# Meeting the surface of a CATRA-associated small protein domain

What does the binder cover? The target is the CATRA-Associated Small Protein domain-containing protein from Pseudofrankia, possibly just one domain of it. The binder, a minibinder of 77 residues, lies against a surface built from target helices and a nearby loop. Greasy side chains form its middle, acidic ones are scattered around them, and the loop adds a pair of prolines.

How far can the answers be trusted? Structures and verdicts alike are computed estimates of how good the interface looks, and no experiment stands behind them.

Target sequence: MGSSPVPADNREQALLTLSLARRWRLSAEQWDEVNKTLTELWKALRAGNPAAFAEAADDLLFFGPPREVTDVDGTVVEPAPGKIQERLNTLIHTLTDPSASLAPSDSRHPDRTKP

Starting binder sequence: SRIQKFFDFVSNFMETVDDDEFDEGSEELLEEIAGSLSLNELKRFVLEFSLQYDDDSLIRRLKKALKEKREKNRRKQ

Structure prediction before any mutation:
Amino acid sequence: MGSSPVPADNREQALLTLSLARRWRLSAEQWDEVNKTLTELWKALRAGNPAAFAEAADDLLFFGPPREVTDVDGTVVEPAPGKIQERLNTLIHTLTDPSASLAPSDSRHPDRTKP
Amino acid sequence: SRIQKFFDFVSNFMETVDDDEFDEGSEELLEEIAGSLSLNELKRFVLEFSLQYDDDSLIRRLKKALKEKREKNRRKQ
Repeated sequence: MGSSPVPADNREQALLTLSLARRWRLSAEQWDEVNKTLTELWKALRAGNPAAFAEAADDLLFFGPPREVTDVDGTVVEPAPGKIQERLNTLIHTLTDPSASLAPSDSRHPDRTKP
Repeated sequence: SRIQKFFDFVSNFMETVDDDEFDEGSEELLEEIAGSLSLNELKRFVLEFSLQYDDDSLIRRLKKALKEKREKNRRKQ
């Protein structure tokens, strides 16, 4: 993938959001919406569409913590179901490892160590 | 950095005032943060704060400020 992908700042912010999502406790309906948003994020990443990627990342950001301000017995919240957890992990790995972008050489960008 | 300066300021404010005083003073603080940071900077601040602090009420208020700033920027287009 030699094309100009999503800018680094957008990818870093998405990484932070995905990392937060691994900690969220949401209702089953909210996780369904998160799953749709992860699909849009993935599609935007593949298409190299920065505006769509940023919009999906913003949508993802606003799911957590739970929007409900009251603790209602009828609302069941849970950690990410296993399938969604795997999608979060896959997206995090893809965004962290530039070699997953089909670079021809085996050299990765030099350091995984954050500044 | 500007984000780190605001992060340090919020952290110090949370440590030095009681909960009642914090609730009253935080509206002005949130307006200052939202007014001083660009949309991208505010988003990063919210993310980094959320990773470090488990204060759901403050995080929701920060996200409300972020949502409002996003809408203002869209209207200028």

Which parts meet? On the target, L16, L20, L61 and F62 supply the grease, E12, E55, D58 and E68 the negative charge, and P65 and P66 the loop prolines. The binder answers with its helices 3 and 4. The starting design is the first incumbent.

## L47F + S50F

Does putting phenylalanine at both positions of binder helix 3 hurt the binder's predicted binding?

Yes, severely: the candidate is predicted to be far worse, and the incumbent stays. L47 packs against target Q13, L16, T17 and L61, while S50 rests on L20. With both replacements, the model no longer finds a dependable placement for the binder. Two bulky rings may be too much for a surface that leucine and small serine already fit, though the pair cannot be split.

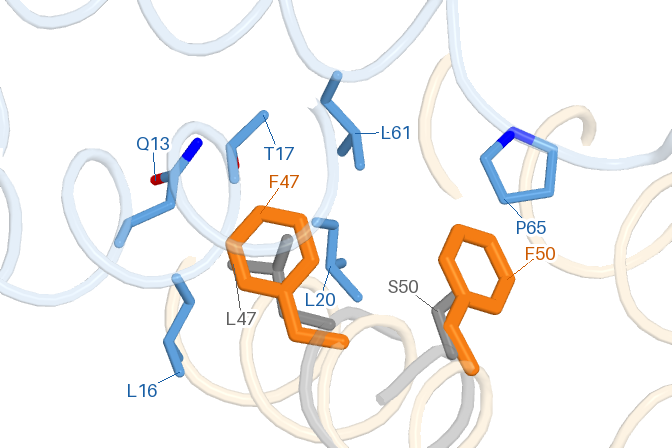
Close-up of L47F and S50F near target Q13, L16, T17, L20, L61 and P65, with old side chains gray, new ones orange and target residues blue. These views use one predicted model apiece and draw its polar contacts as dashes; some don't hold up in repeat predictions, and the text doesn't count them.

## K67R

Is K67R, on binder helix 4, a replacement I'd regret ordering, binding-wise?

Not on this prediction: binding improves, and K67R is carried forward in the new incumbent. Lysine packs on target F62. Arginine keeps that packing and adds a salt bridge to target E68. The extra pairing of opposite charges probably accounts for the gain.

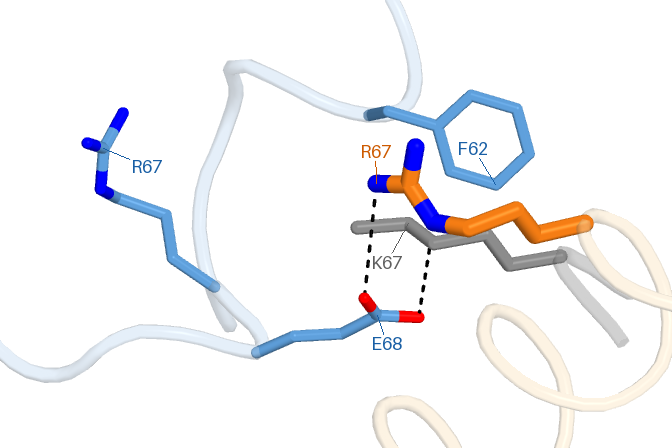
Close-up of K67R beside target F62, R67 and E68.

## R60W + R67W

Can you please tell me, is the variant with tryptophan at both helix 4 positions better, worse, or the same as the running best?

About the same, by prediction, so the incumbent stays. The side chain of binder R60 hydrogen-bonds the backbone of target R67 and packs on target R67 and E68. W60 loses the hydrogen bond, keeps the packing and adds P66. W67 still packs on F62 but gives up the salt bridge to E68. Broad aromatic surface may offset the lost polar links, but the two replacements are judged only together.

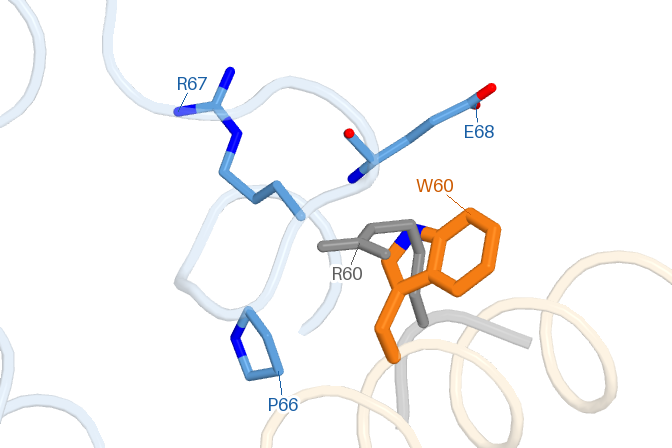
Close-up of R60W near target P66, R67 and E68.

## K63L

Tell me whether K63L, on helix 4, affects how the binder is predicted to bind the target.

It seems to: predicted binding weakens, and the incumbent stays. K63 does two jobs, packing on target L61 and F62 while its side chain hydrogen-bonds the backbone of L61, G64, P65 and P66. Leucine keeps the packing and touches P65, but loses every one of those hydrogen bonds. Nearby, binder R60 and R67 also lose polar contacts. Leucine's lack of a polar end is the likely problem.

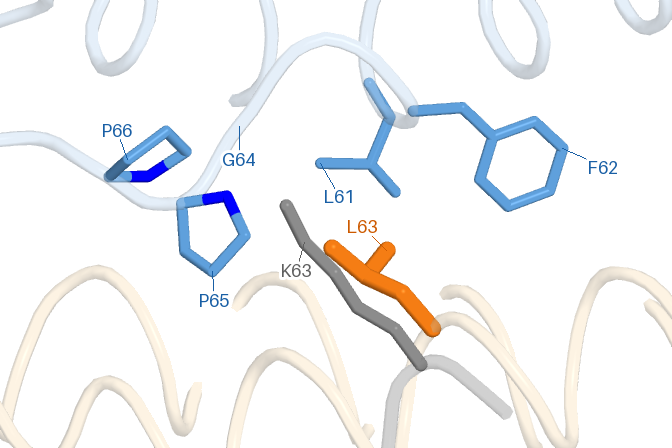
Close-up of K63L near target L61, F62, G64, P65 and P66.

## N40S + R60F + K63E + R74Q

Does this four-part candidate hurt the binder's predicted binding?

Yes, and by a wide margin; the incumbent stays. In the incumbent, N40 on helix 3 uses its own backbone to hydrogen-bond Q13, while on helix 4 the side chains of R60 and K63 hold the target's loop backbone and R74 forms a salt bridge with E55. No reliable placement survives the replacements. Three positive charges disappear, one replaced by a negative, which probably suits an acidic surface poorly. Which change matters most is unknown.

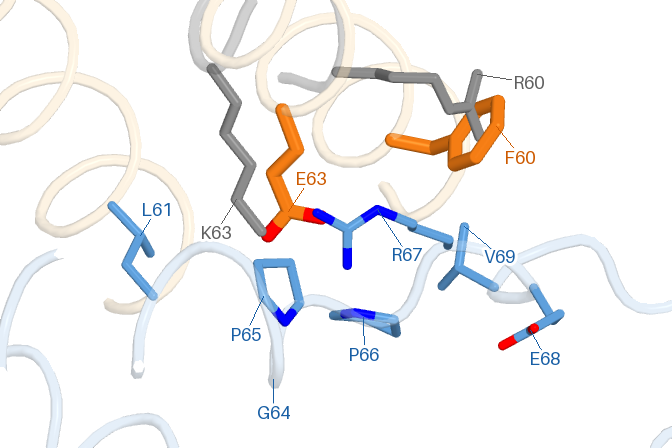
Close-up of K63E and R60F near target L61, G64, P65, P66, R67, E68 and V69.

## K43A + R70D

Would I regret ordering the pair K43A, on helix 3, and R70D, on helix 4?

Probably: binding is predicted to be far worse, and the incumbent stays. Both original side chains form salt bridges with target D58; K43 also packs on Q13, and R70 on D58 and F62. The candidate has no trustworthy placement. Alanine removes one positive charge and aspartate reverses the other, so repulsion from the target's acids is a plausible cause, though neither replacement is tested alone.

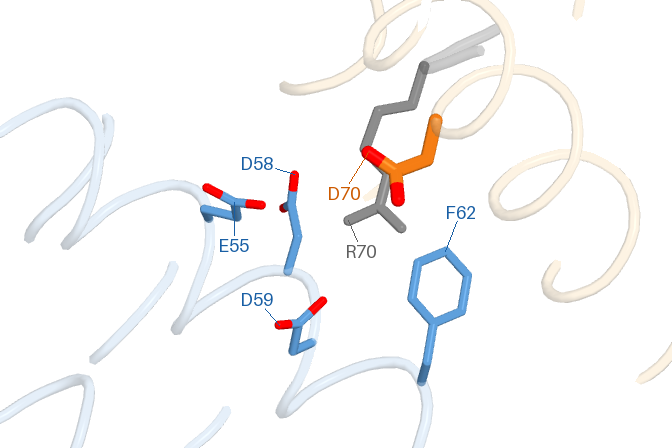
Close-up of R70D near target E55, D58, D59 and F62.

## R60Y + K63I

Is the candidate with R60Y and K63I, both on helix 4, better, worse, or the same as the running best?

Much worse, the prediction says, so the incumbent stays. R60 and K63 both reach the target's backbone around the loop with their side chains, and K63 also packs on L61 and F62. With tyrosine and isoleucine there, the modelled placement becomes unreliable. Isoleucine, like the leucine tried earlier, cannot replace lysine's polar contacts. How much tyrosine adds to the damage is unclear.

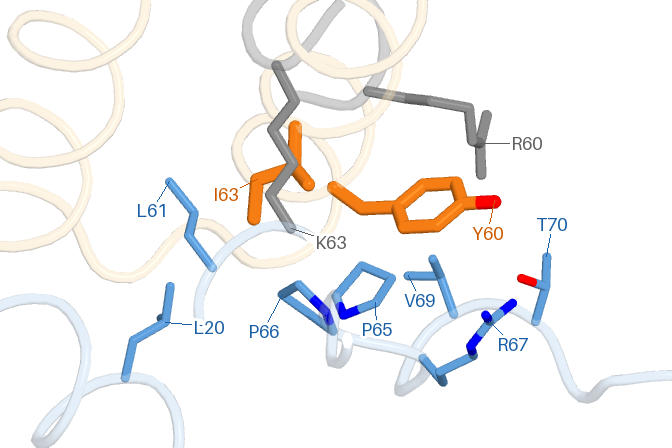
Close-up of K63I and R60Y near target L20, L61, P65, P66, R67, V69 and T70.

## R67V

Tell me whether R67V alone changes the predicted binding.

It seems to: binding weakens, and the incumbent stays. Binder R67 packs on F62 and pairs with E68. Valine still meets F62 but loses the salt bridge. Elsewhere, K43 gains packing on L61 and R44 a salt bridge with D9, evidently not enough to compensate. Valine has neither arginine's charge nor the bulk of the tryptophan tried here in company, which may be why it falls short.

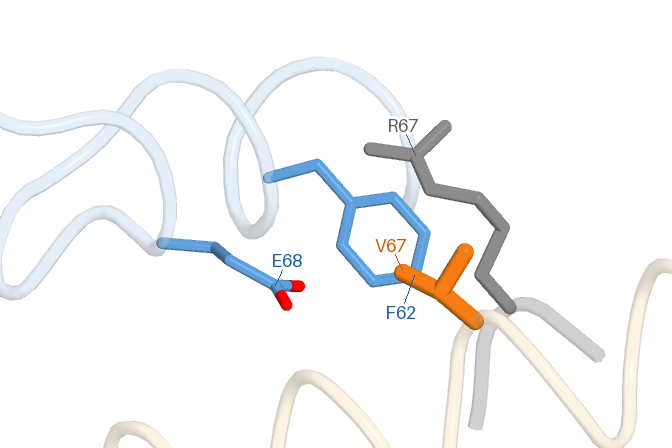
Close-up of R67V near target F62 and E68.

## D56P

Does D56P, on helix 4, hurt the binder's predicted binding?

Yes, it is predicted to bind worse, and the incumbent stays. D56 packs on target P66; P56 makes only slight contact with P65. Neighbors shift too: I59 moves its packing from P66 to P65, R60 no longer packs on E68, and K63 loses its hydrogen bond to the backbone of P66. Proline restricts the backbone, which could explain why the effect spreads beyond one side chain.

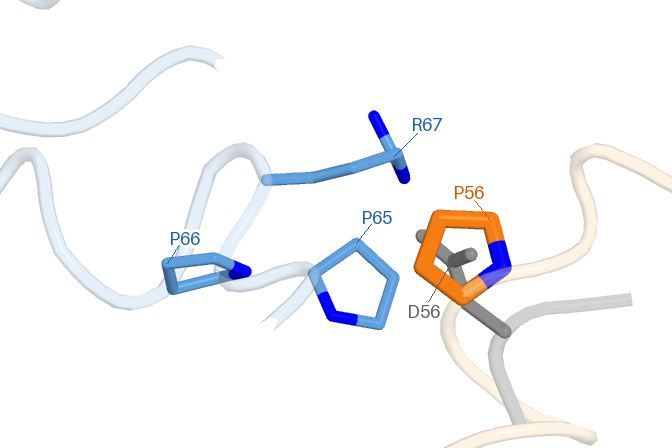
Close-up of D56P near target P65, P66 and R67.

## L66K

Is L66K, another helix 4 replacement, one I'd regret ordering?

Very likely, as predicted binding becomes far worse; the incumbent stays. L66 packs on target F62. Put lysine there and the model loses any dependable placement. A charged side chain is probably a poor partner for that greasy contact, and here a single replacement carries the whole effect.

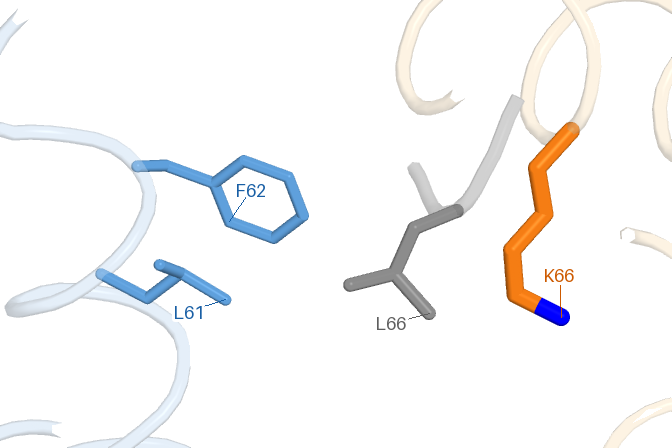
Close-up of L66K near target L61 and F62, with the variant laid onto the earlier design's pose.

## V46L + E48N + K64R + R67M

Is this candidate, with two replacements on helix 3 and two on helix 4, better, worse, or the same as the running best?

About the same in the prediction, so none of the four is kept. M67 holds the packing on F62 but drops the salt bridge to E68. R64 picks up a salt bridge with that same E68, where K64 had only a glancing contact. L46 gains packing on L61, N48 touches L16 as lightly as E48 did, and the unchanged R60 now reaches P66. Moving the positive charge from one position to another may be why the total holds steady.

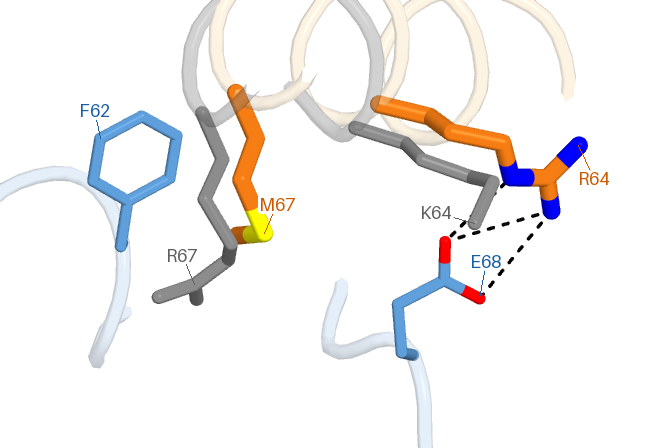
Close-up of R67M and K64R near target F62 and E68.

## R44T + R70K

Tell me whether R44T, on helix 3, together with R70K, on helix 4, affects predicted binding.

It appears so: binding improves, and both replacements join the new incumbent. R44 has a salt bridge with target E12; T44 gives that up for a hydrogen bond to Q13. R70 pairs with D58 and packs on D58 and F62. K70 loses the F62 contact but forms salt bridges with both E55 and D58. L66 also gains packing on L61. Keeping a positive charge beside two acids likely helps, though the pair shares the credit.

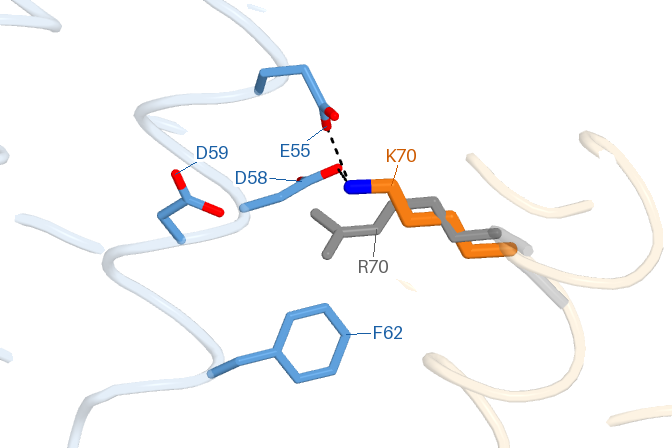
Close-up of R70K near target E55, D58, D59 and F62.

## E24V

Does E24V, on helix 2, hurt the predicted binding?

No, binding is essentially unchanged in the prediction, and the incumbent stays. Neither glutamate nor valine has a steady contact with the target. A position this detached has little direct say in the interface, which fits the flat result.

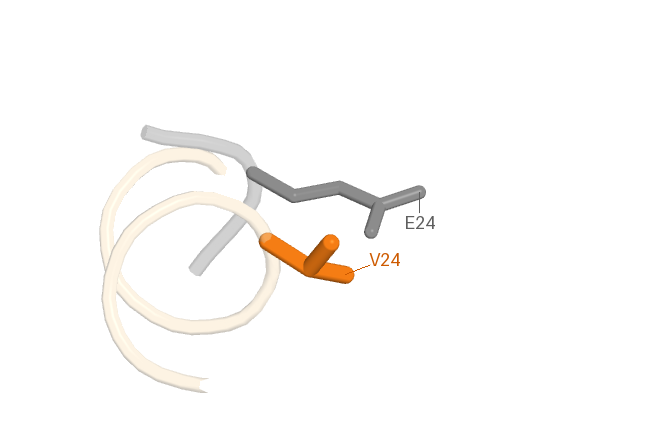
Close-up of E24V, with no target residue near enough to be drawn.

## N40D + L47F + E48R + R60H

Would ordering this candidate, with three replacements on helix 3 and R60H on helix 4, be a regret?

Probably, since predicted binding is far worse; the incumbent stays. The old residues include N40, whose backbone hydrogen-bonds Q13; L47, packed among Q13, L16, T17 and L61; E48, lightly touching L16; and R60, gripping the loop. The modelled placement is no longer dependable. Phenylalanine's size at 47 may again be a burden, but three other changes accompany it.

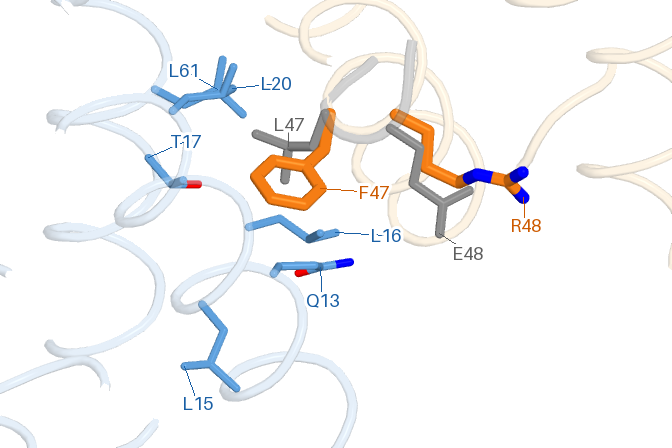
Close-up of L47F and E48R near target Q13, L15, L16, T17, L20 and L61, with the variant laid onto the earlier design's pose.

## F7L + L42F + N73H + R74K

Is this candidate, with replacements on helices 1, 3 and 4, better, worse, or the same as the running best?

Better, by prediction, and all four replacements enter the new incumbent. Yet none of these positions has a steady target contact before or after, and L66 even loses its packing on L61. The contacts do not explain the gain. An effect on the binder's own fold is possible, but nothing here shows it.

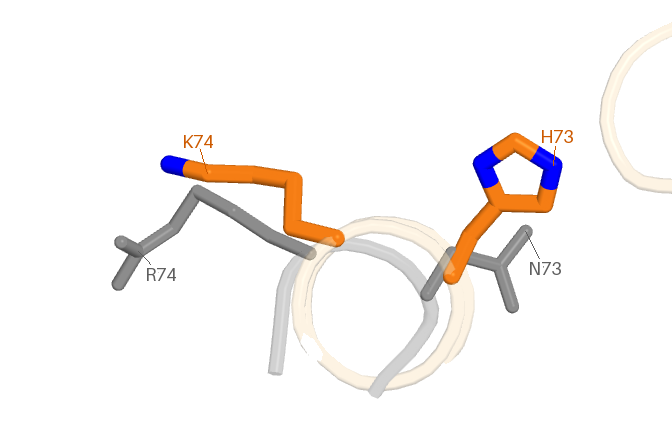
Close-up of R74K and N73H, with no target residue near enough to be drawn.

## F9K + L29F

Tell me whether F9K, on helix 1, and L29F, on helix 2, affect how the binder is predicted to bind.

They don't appear to: the prediction is about the same, and the incumbent stays. Neither position steadily touches the target in either version, so there is no direct contact to win or lose.

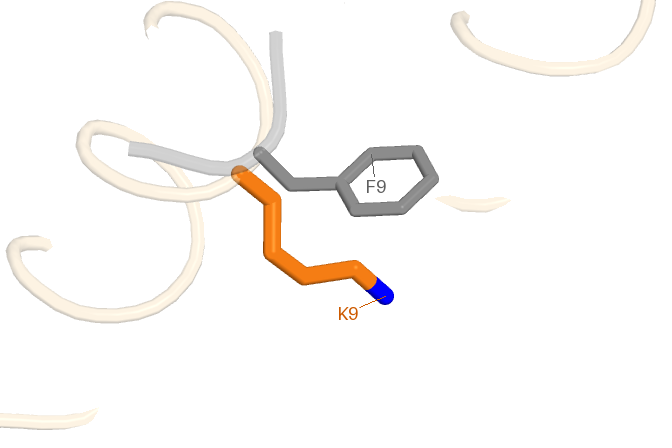
Close-up of F9K, with no target residue near enough to be drawn.

## The design that stands

Which design comes out on top? It is the incumbent carrying K67R, R44T, R70K, F7L, L42F, N73H and R74K, predicted to be far better than the start.

Final binder sequence: SRIQKFLDFVSNFMETVDDDEFDEGSEELLEEIAGSLSLNEFKTFVLEFSLQYDDDSLIRRLKKALREKKEKHKRKQ

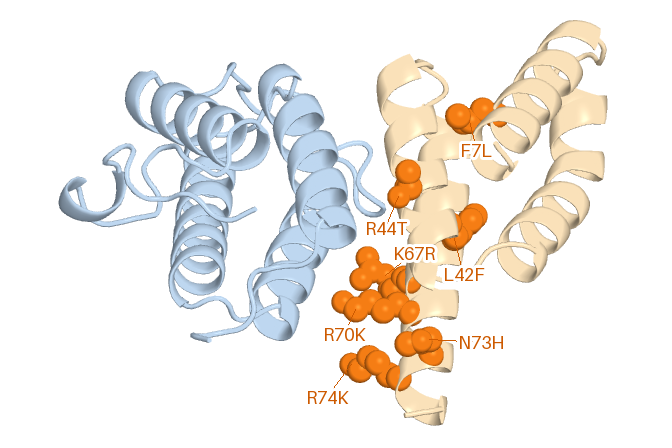
The whole final complex, target pale blue and binder pale orange, with side chains that differ from the start shown as orange spheres.

## What this target wants from a binder

Where does the interface want grease? The predictions favor leucine at 66 against F62, since lysine alone there is ruinous. They also favor leucine at 47, among L16, T17 and L61; phenylalanine appears there only in failing combinations, so the warning is tentative. L51, packed on L16, S19 and L20, is never varied.

Where does it want positive charge? Position 63 favors lysine, which combines packing with hydrogen bonds to the loop backbone: leucine alone weakens binding, and isoleucine and glutamate appear only in failing groups. At 67, arginine improves on lysine and valine is worse, while tryptophan and methionine hold level only alongside other changes. At 70, a positive side chain facing E55 and D58 looks right; aspartate fails, though together with K43A. R60 is best kept for its hold on the loop, with less certainty, because its replacements are never tested alone.

What else should be avoided? Proline at 56 is predicted to weaken binding. And positions far from the target deserve an open mind: some replacements there change nothing, while one group helps for reasons the contacts leave unexplained.